Side-chain choices for an antibody against a cobalamin adenosyltransferase-like protein

How does an antibody grip a surface where oily side chains lie among charged and polar ones? Covering the oily groups is favorable, but each polar group stripped of water needs a new partner. That is the problem at this largely helical site on a cobalamin adenosyltransferase-like domain-containing protein from Clostridium.

The target sequence is: MKKNIDLISYPFLNEDFGPVDHEVLTDYLSSILGRIYSLNTPLKEETFWLMDKVLHLNGSIRGKLAIFDSDIKYGLNLISKLKSYNKDRISGFVYPIGHPIACEYHVARGIAKRVCRNLYLLKKSGTKVPEILLDFSNLITNLLFLFSLEVNRLNNIQEKIFISKSY

The starting antibody Fv is: VH: QVQLVQSGAEVKKPGASVKVSCKASGYTFTNRFMNWVRQAPRQGLEWMGMIHHDSGYTEYAQKFKDRVTMTRDTSTSTVYMELSSLRSEDTAVYYCARSLGEGIIYTGLGYWGQGTLVTVSS VL: DIVMTQTPLSLSVTPGQPASISCRSSESLLLEDGTSLLYWYLHKPGQPPQLLIYLASNRASGVPDRFSGSGSGTDFTLKISRVEAEDVGVYYCMQDKSMPFTFGGGTKVEIK

This is the structural model for those sequences.
Amino acid sequence: MKKNIDLISYPFLNEDFGPVDHEVLTDYLSSILGRIYSLNTPLKEETFWLMDKVLHLNGSIRGKLAIFDSDIKYGLNLISKLKSYNKDRISGFVYPIGHPIACEYHVARGIAKRVCRNLYLLKKSGTKVPEILLDFSNLITNLLFLFSLEVNRLNNIQEKIFISKSY
Amino acid sequence: QVQLVQSGAEVKKPGASVKVSCKASGYTFTNRFMNWVRQAPRQGLEWMGMIHHDSGYTEYAQKFKDRVTMTRDTSTSTVYMELSSLRSEDTAVYYCARSLGEGIIYTGLGYWGQGTLVTVSS
Amino acid sequence: DIVMTQTPLSLSVTPGQPASISCRSSESLLLEDGTSLLYWYLHKPGQPPQLLIYLASNRASGVPDRFSGSGSGTDFTLKISRVEAEDVGVYYCMQDKSMPFTFGGGTKVEIK
């Protein structure tokens, strides 16, 4: 007697720590980027590109590597352009506030940091993690910060500088 | 085929405002930027700013920031540039120009309107 | 702001002879993939500017092959292998790496 198919999880979700943890986090990140895309961000092409590449990143641990040098170069081109546009705004830690879409990019960046951290944990645990995936995950975190700055810049919203009392 | 058709020539007095229109056709009015560039007599080309088609987000060159307003009407595929507090130095041909590509990497000015002469005289 | 410097300010060219225009940027226009964010335009009085070259070296659609662009980073050249009467006008370089977008001062090309 078989259980109702809608009550059966994907087999991967009951695995021990491993590729499934990467897949859950990158699936979550892609969903956040999909939400931002659907909110009609001024960075629509860039956000779609990133969402697409996060979906390819999702499969690149268990499956075939699907992040390539051309993806890294495209992401670095975006970073270079956005740094140029935001020269006067890149000066340390900022409060993650401003335009609602900028705030969504800050949330996405938080998830991206978890993706990056999880890739390093996978590597330490003996899972094969190609260096390009570590590079790409770090690129994603930097890119999403710049996306948040760009949205605020386009809306004439000043960044508020956070000065840590711990350091 | 991409076409950008601008409103006709205008004559204005100092202190007035002018609003130039740019109607786009031949492409989907999405994820691209419309730029405004002017040329005063015996001068070079000068970028004034841009507006994003979908969101209406604007960027203005610092020189014009306090006097320029760019808007768009997605239902008519039309972009507007309004320049206020006009001076004789604002006498120029004003061009709308659409970005060559989508997104922010390749924003080079690919397609241009025919230009609108604005004359400011007392 | 990125300053774009063109030389010469004007050229008088015998029909059929080559012409060369230089453009220098105050900052590098390179992207990480090796492309340079540099554009060339021809502006004839009474007409809108016309895109000739995009990304330093690529001819725009419909532009004759006598036009060529070269250079990278900060130093760029537009060449016309054989100048024709229809090539008369003012040539501008432009960058879109950094806002504000900026043009060179222009190079007027005339027929002798």

Nobody has measured binding here; all structures and outcomes are computed predictions. Binder residues are marked heavy or light, and all others belong to the target. Numbering runs sequentially along each chain rather than by an antibody scheme. Each trial is compared with the parent, the best design so far.

Does heavy Y106A strengthen predicted binding? No, it weakens it. This CDR-H3 tyrosine only grazes target K81, so its contacts hardly explain the loss. Perhaps the ring supports the shape of its own loop, though the alanine variant cannot be placed reliably enough to tell.

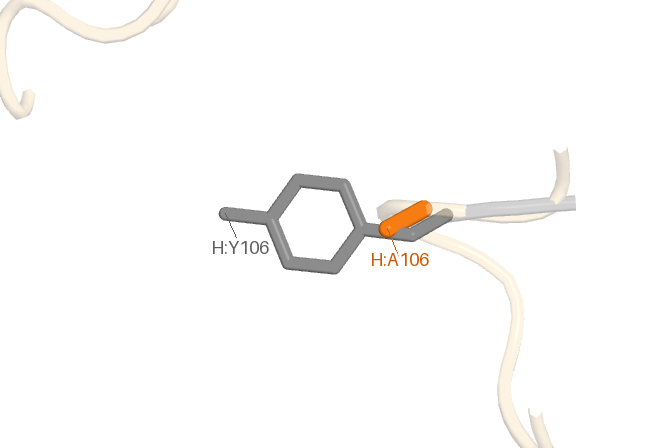
Heavy Y106A, with the old side chain gray and the new one orange; target residues, blue in other close-ups, are too distant to be drawn. Dashes in these pictures mark polar contacts in a single prediction; the description keeps to bonds found in a majority of the models.

If light L31I were the only difference from the parent, would modelled binding stay the same? No, it would fall sharply. The CDR-L1 leucine rests against target N77, while the variant's position is uncertain. Isoleucine is the same size but branches next to the backbone, which suggests that shape matters here beyond oiliness.

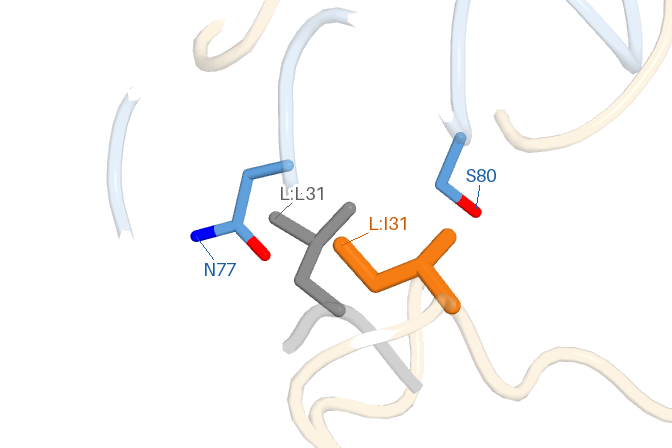
Light L31I with target N77 and S80.

Would the antibody be expected to bind better or worse after heavy E59S? Worse, apparently. The CDR-H2 glutamate forms a salt bridge with target R153. No dependable complex emerges with serine, which is neutral and probably too short to offer anything in exchange.

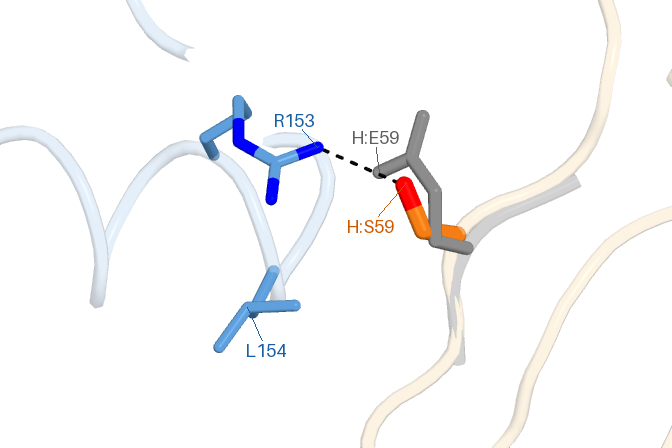
Heavy E59S with target R153 and L154.

Does heavy G103Y tighten the modelled binding? No, it becomes much weaker. This CDR-H3 glycine lies at the edge of contact with target E45 and E46, and the variant's contacts are unresolved. There may be little room for a side chain, or the loop may need a backbone turn that glycine makes easily.

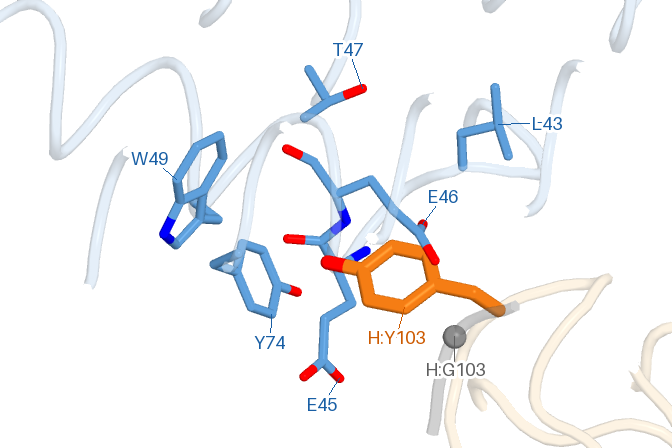
Heavy G103Y laid onto the parent's pose, with target residues including E45, E46 and W49.

With light E32N as the only change, would predicted binding hold steady? No, it would drop steeply. The CDR-L1 glutamate leans on target L76 and has a backbone hydrogen bond with N77. Asparagine is shorter and uncharged, so lost reach or lost attraction to this lysine-bearing helix could be responsible, but no trustworthy structure distinguishes them.

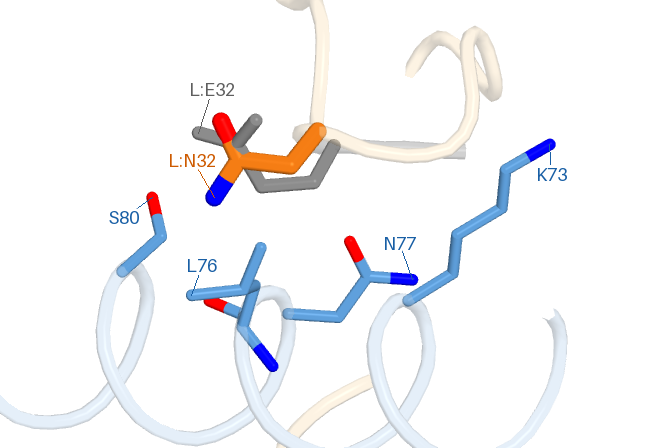
Light E32N with target K73, L76, N77 and S80.

Is computed binding better or worse after heavy G103D? Far worse, and the antibody has no reliable placement. Aspartate would bring negative charge to where glycine skirts target E45 and E46. Repulsion may contribute, but since neutral tyrosine also fares badly, the simpler inference is a need for glycine's smallness or flexibility.

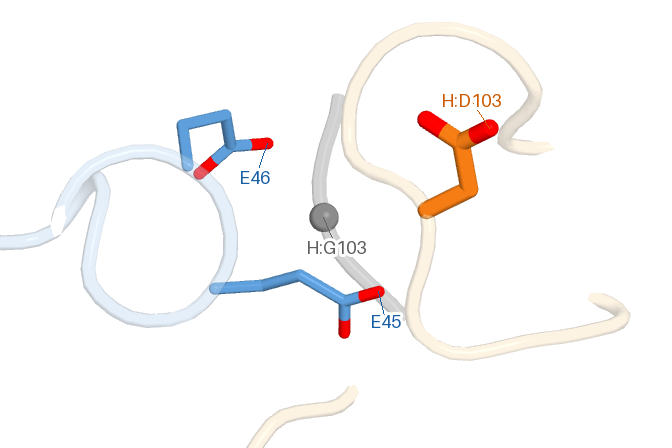
Heavy G103D laid onto the parent's pose, with target E45 and E46.

Does heavy E59I strengthen binding in the prediction? No, it stays about the same, and the parent is retained. The salt bridge to target R153 gives way to nonpolar contact with L154. Heavy N31 gains a hydrogen bond to E45, while heavy H52 loses contact with P42, heavy Y57 with L154, and heavy I104 with L78. Charge thus appears dispensable if the replacement offers packing, as isoleucine does and serine presumably cannot.

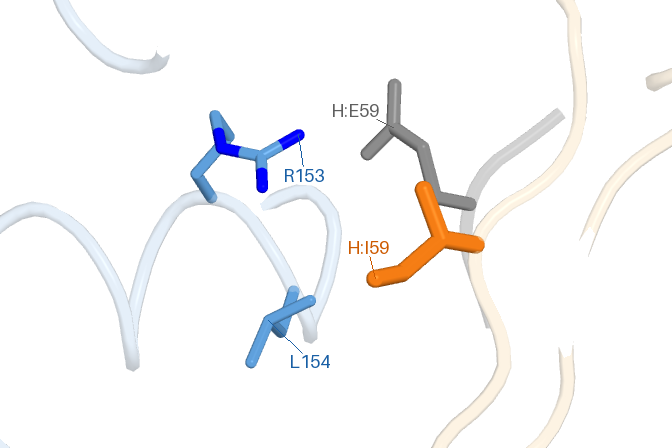
Heavy E59I with target R153 and L154.

Would light L37I alone leave modelled binding unchanged? No, it would decrease. This CDR-L1 leucine lies against target K81, whose charged tip sits on a long hydrocarbon stem. Moving the branch may spoil that fit, although the variant's contacts cannot be read with confidence.

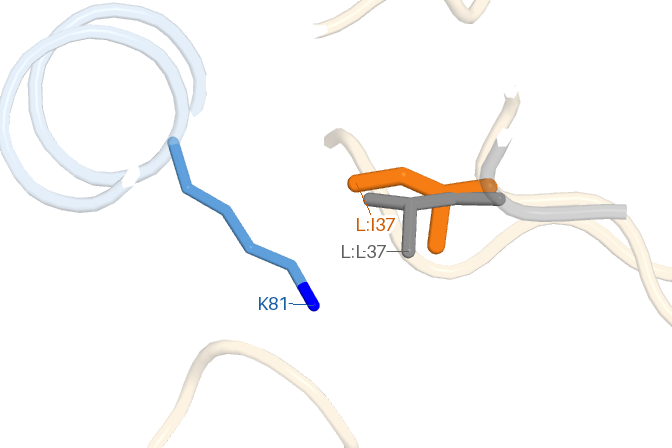
Light L37I with target K81.

Should we expect better or worse binding after light D33T? Far better, and this variant becomes the parent. Like aspartate, threonine in this CDR-L1 position touches target K73 and N77 and hydrogen bonds to N77, although the backbone bonds from light positions 32 and 33 to N77 disappear. Elsewhere, heavy T107 gains a hydrogen bond to K81, light L31 reaches that same lysine, and heavy I105 shifts from Y74 to N77. A neutral side chain costs less to bury than a carboxylate, which may let both chains settle more favorably against the helix.

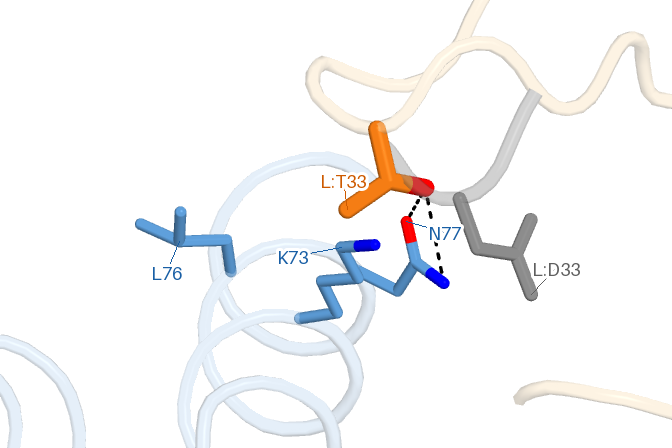
Light D33T with target K73, L76 and N77.

Does heavy Y57L improve predicted binding over this new parent? No, binding gets weaker. The CDR-H2 tyrosine sits against target P42, L154 and N155 and hydrogen bonds to H99. Leucine keeps the packing partners but loses the bond, suggesting that the hydroxyl, or the flat ring carrying it, is useful at this partly polar patch.

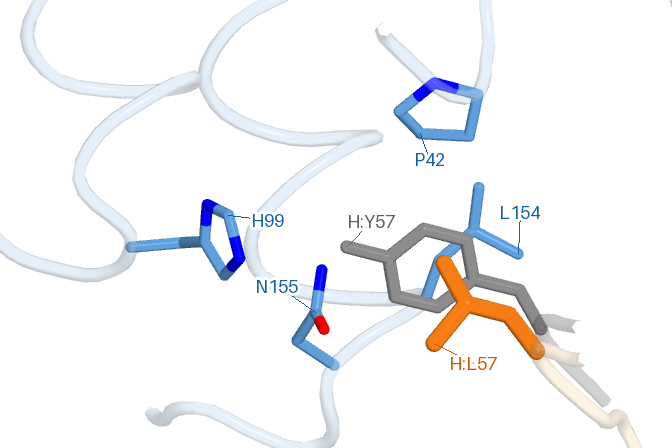
Heavy Y57L with target P42, H99, L154 and N155.

If light L31Y were the sole substitution, would computed binding remain the same? No, it would decrease greatly. The parent's leucine now meets both N77 and K81 on the target. The variant yields no credible arrangement, and a large, rigid ring plausibly cannot fit where leucine does.

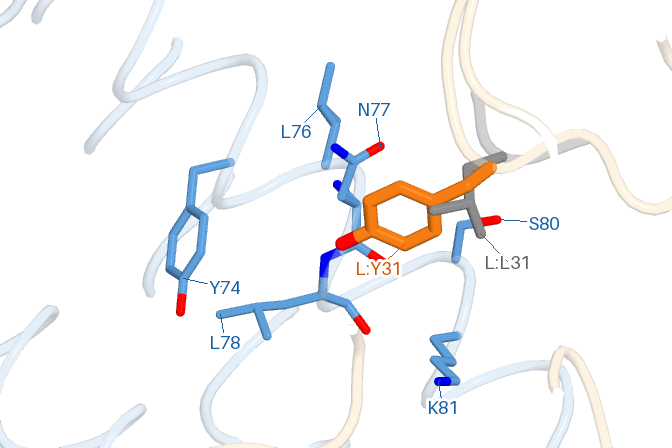
Light L31Y laid onto the parent's pose, with target residues including N77, S80 and K81.

Would the antibody bind better or worse after light L31V? Much worse, the prediction says, again without a settled structure. Valine may be too short to span target N77 and K81 as leucine does. With smaller, larger and equal-sized replacements all faring badly, leucine's particular shape seems to be what counts.

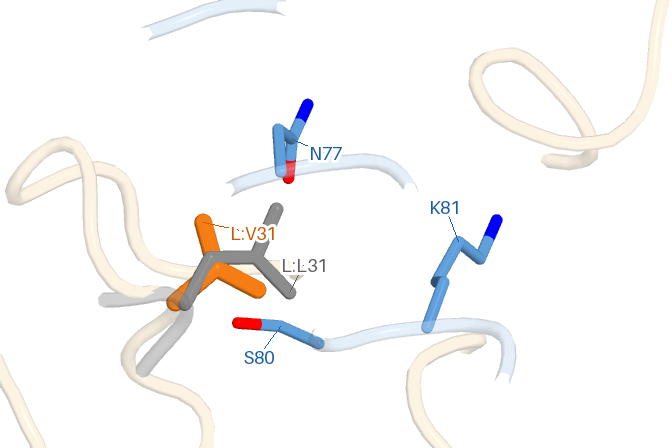
Light L31V with target N77, S80 and K81.

Does heavy I105E strengthen the modelled interaction? No, it weakens it greatly. This CDR-H3 isoleucine nestles against target N77 and L78 and has a backbone hydrogen bond with K81. Where glutamate would sit is unclear, but burying a charge beside L78 while giving up nonpolar contact is likely to be costly.

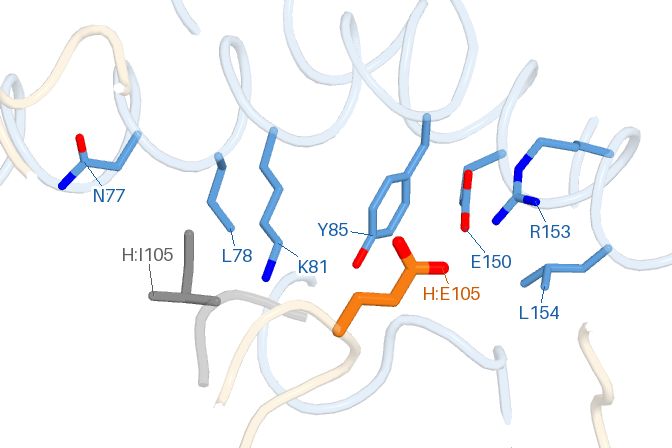
Heavy I105E laid onto the parent's pose, with target residues including N77, L78 and K81.

If only light M99P were changed, would predicted binding stay level? No, it would increase, so the substitution joins light D33T in the parent. Proline in CDR-L3 keeps methionine's contact with target Y85. Backbone hydrogen bonds appear between heavy S55 and N40 and between light E32 and S80, and heavy I105 regains Y74, while heavy Y57 loses its bond to H99. Proline restricts the backbone, so it may hold the loop ready for the same contact.

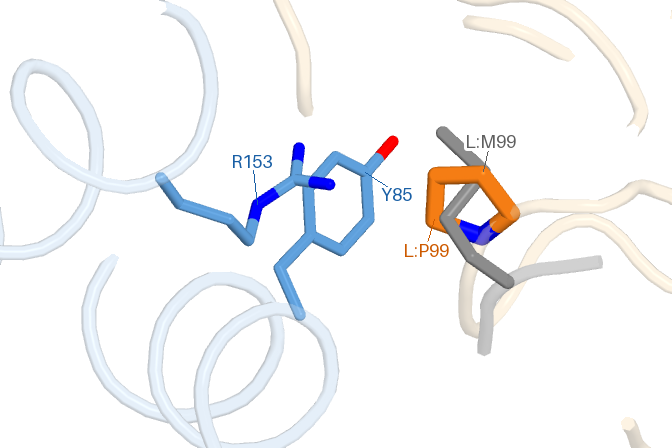
Light M99P with target Y85 and R153.

Is binding expected to be better or worse after heavy I105L? Better, and this too is carried forward. Leucine preserves the contacts with target Y74, N77 and L78 and the backbone bond with K81, and now also presses against that lysine. Light T33 gains a backbone hydrogen bond with N77, and light S98 bonds to the backbone of S84. Taken with the glutamate trial, this suggests a nonpolar site that is better filled when the branch lies farther from the backbone.

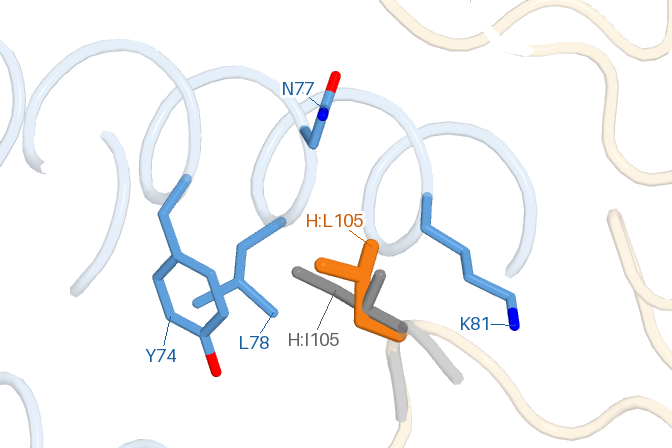
Heavy I105L with target Y74, N77, L78 and K81.

Does heavy T107Y make computed binding stronger? No, weaker. This CDR-H3 position trades threonine's hydrogen bond to target K81 for tyrosine's contact with Y85. Heavy D54 gains a backbone bond with N40, heavy E102 meets E45, and heavy Y57 switches its hydrogen bond from N155 to H99, but heavy I104 loses touch with L43 and L78. The additions apparently do not repay the loss of a lysine partner and of hydrophobic packing.

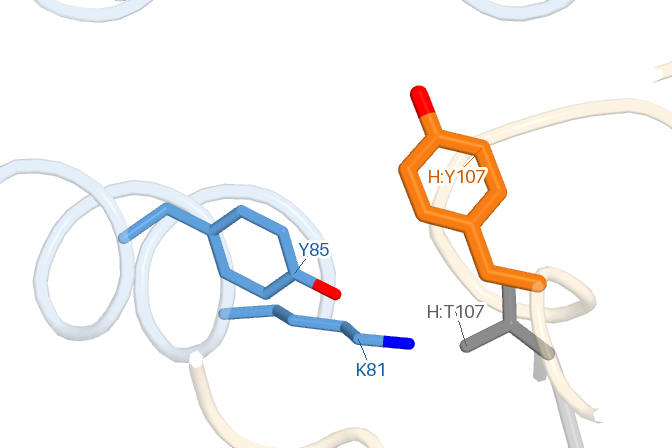
Heavy T107Y with target K81 and Y85.

The best design of the series is light D33T + light M99P + heavy I105L. It is predicted to bind far better than the start, and its interface is modelled with confidence.

Its sequence is: VH: QVQLVQSGAEVKKPGASVKVSCKASGYTFTNRFMNWVRQAPRQGLEWMGMIHHDSGYTEYAQKFKDRVTMTRDTSTSTVYMELSSLRSEDTAVYYCARSLGEGILYTGLGYWGQGTLVTVSS VL: DIVMTQTPLSLSVTPGQPASISCRSSESLLLETGTSLLYWYLHKPGQPPQLLIYLASNRASGVPDRFSGSGSGTDFTLKISRVEAEDVGVYYCMQDKSPPFTFGGGTKVEIK

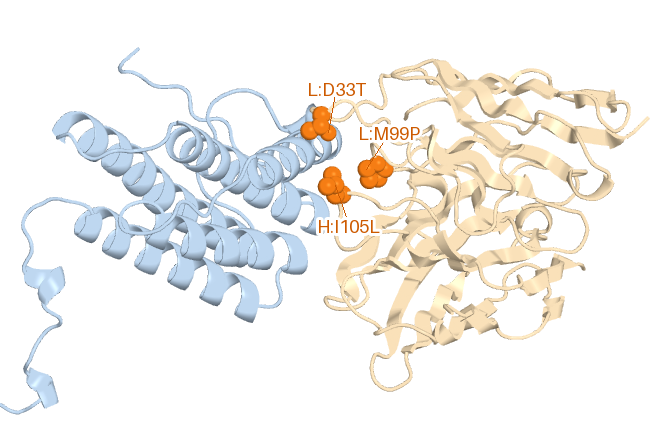
The whole final complex, with the target pale blue, the binder pale orange and the side chains that differ from the start as orange spheres.

What, then, does this target want? The predictions favor closely fitted aliphatic side chains around the helix bearing N77 and K81. Heavy I104 covers L43, L78 and L82, heavy L105 lies across Y74, N77, L78 and K81, and light L31 and light L37 meet K81 as well. Polar partners complete the fit: heavy T107 and light D96 for K81, and a neutral threonine at light 33 for N77.

Farther out, the predictions favor glycine at heavy 103, glutamate at light 32, tyrosine at heavy 57 and proline at light 99 against Y85. Heavy 59 accepts either glutamate facing R153 or isoleucine against L154. They argue against branching next to the backbone at light 31 or light 37, a carboxylate at heavy 103 or heavy 105, bulky rings at light 31, heavy 103 or heavy 107, and trimming heavy Y106 to alanine or heavy E59 to serine.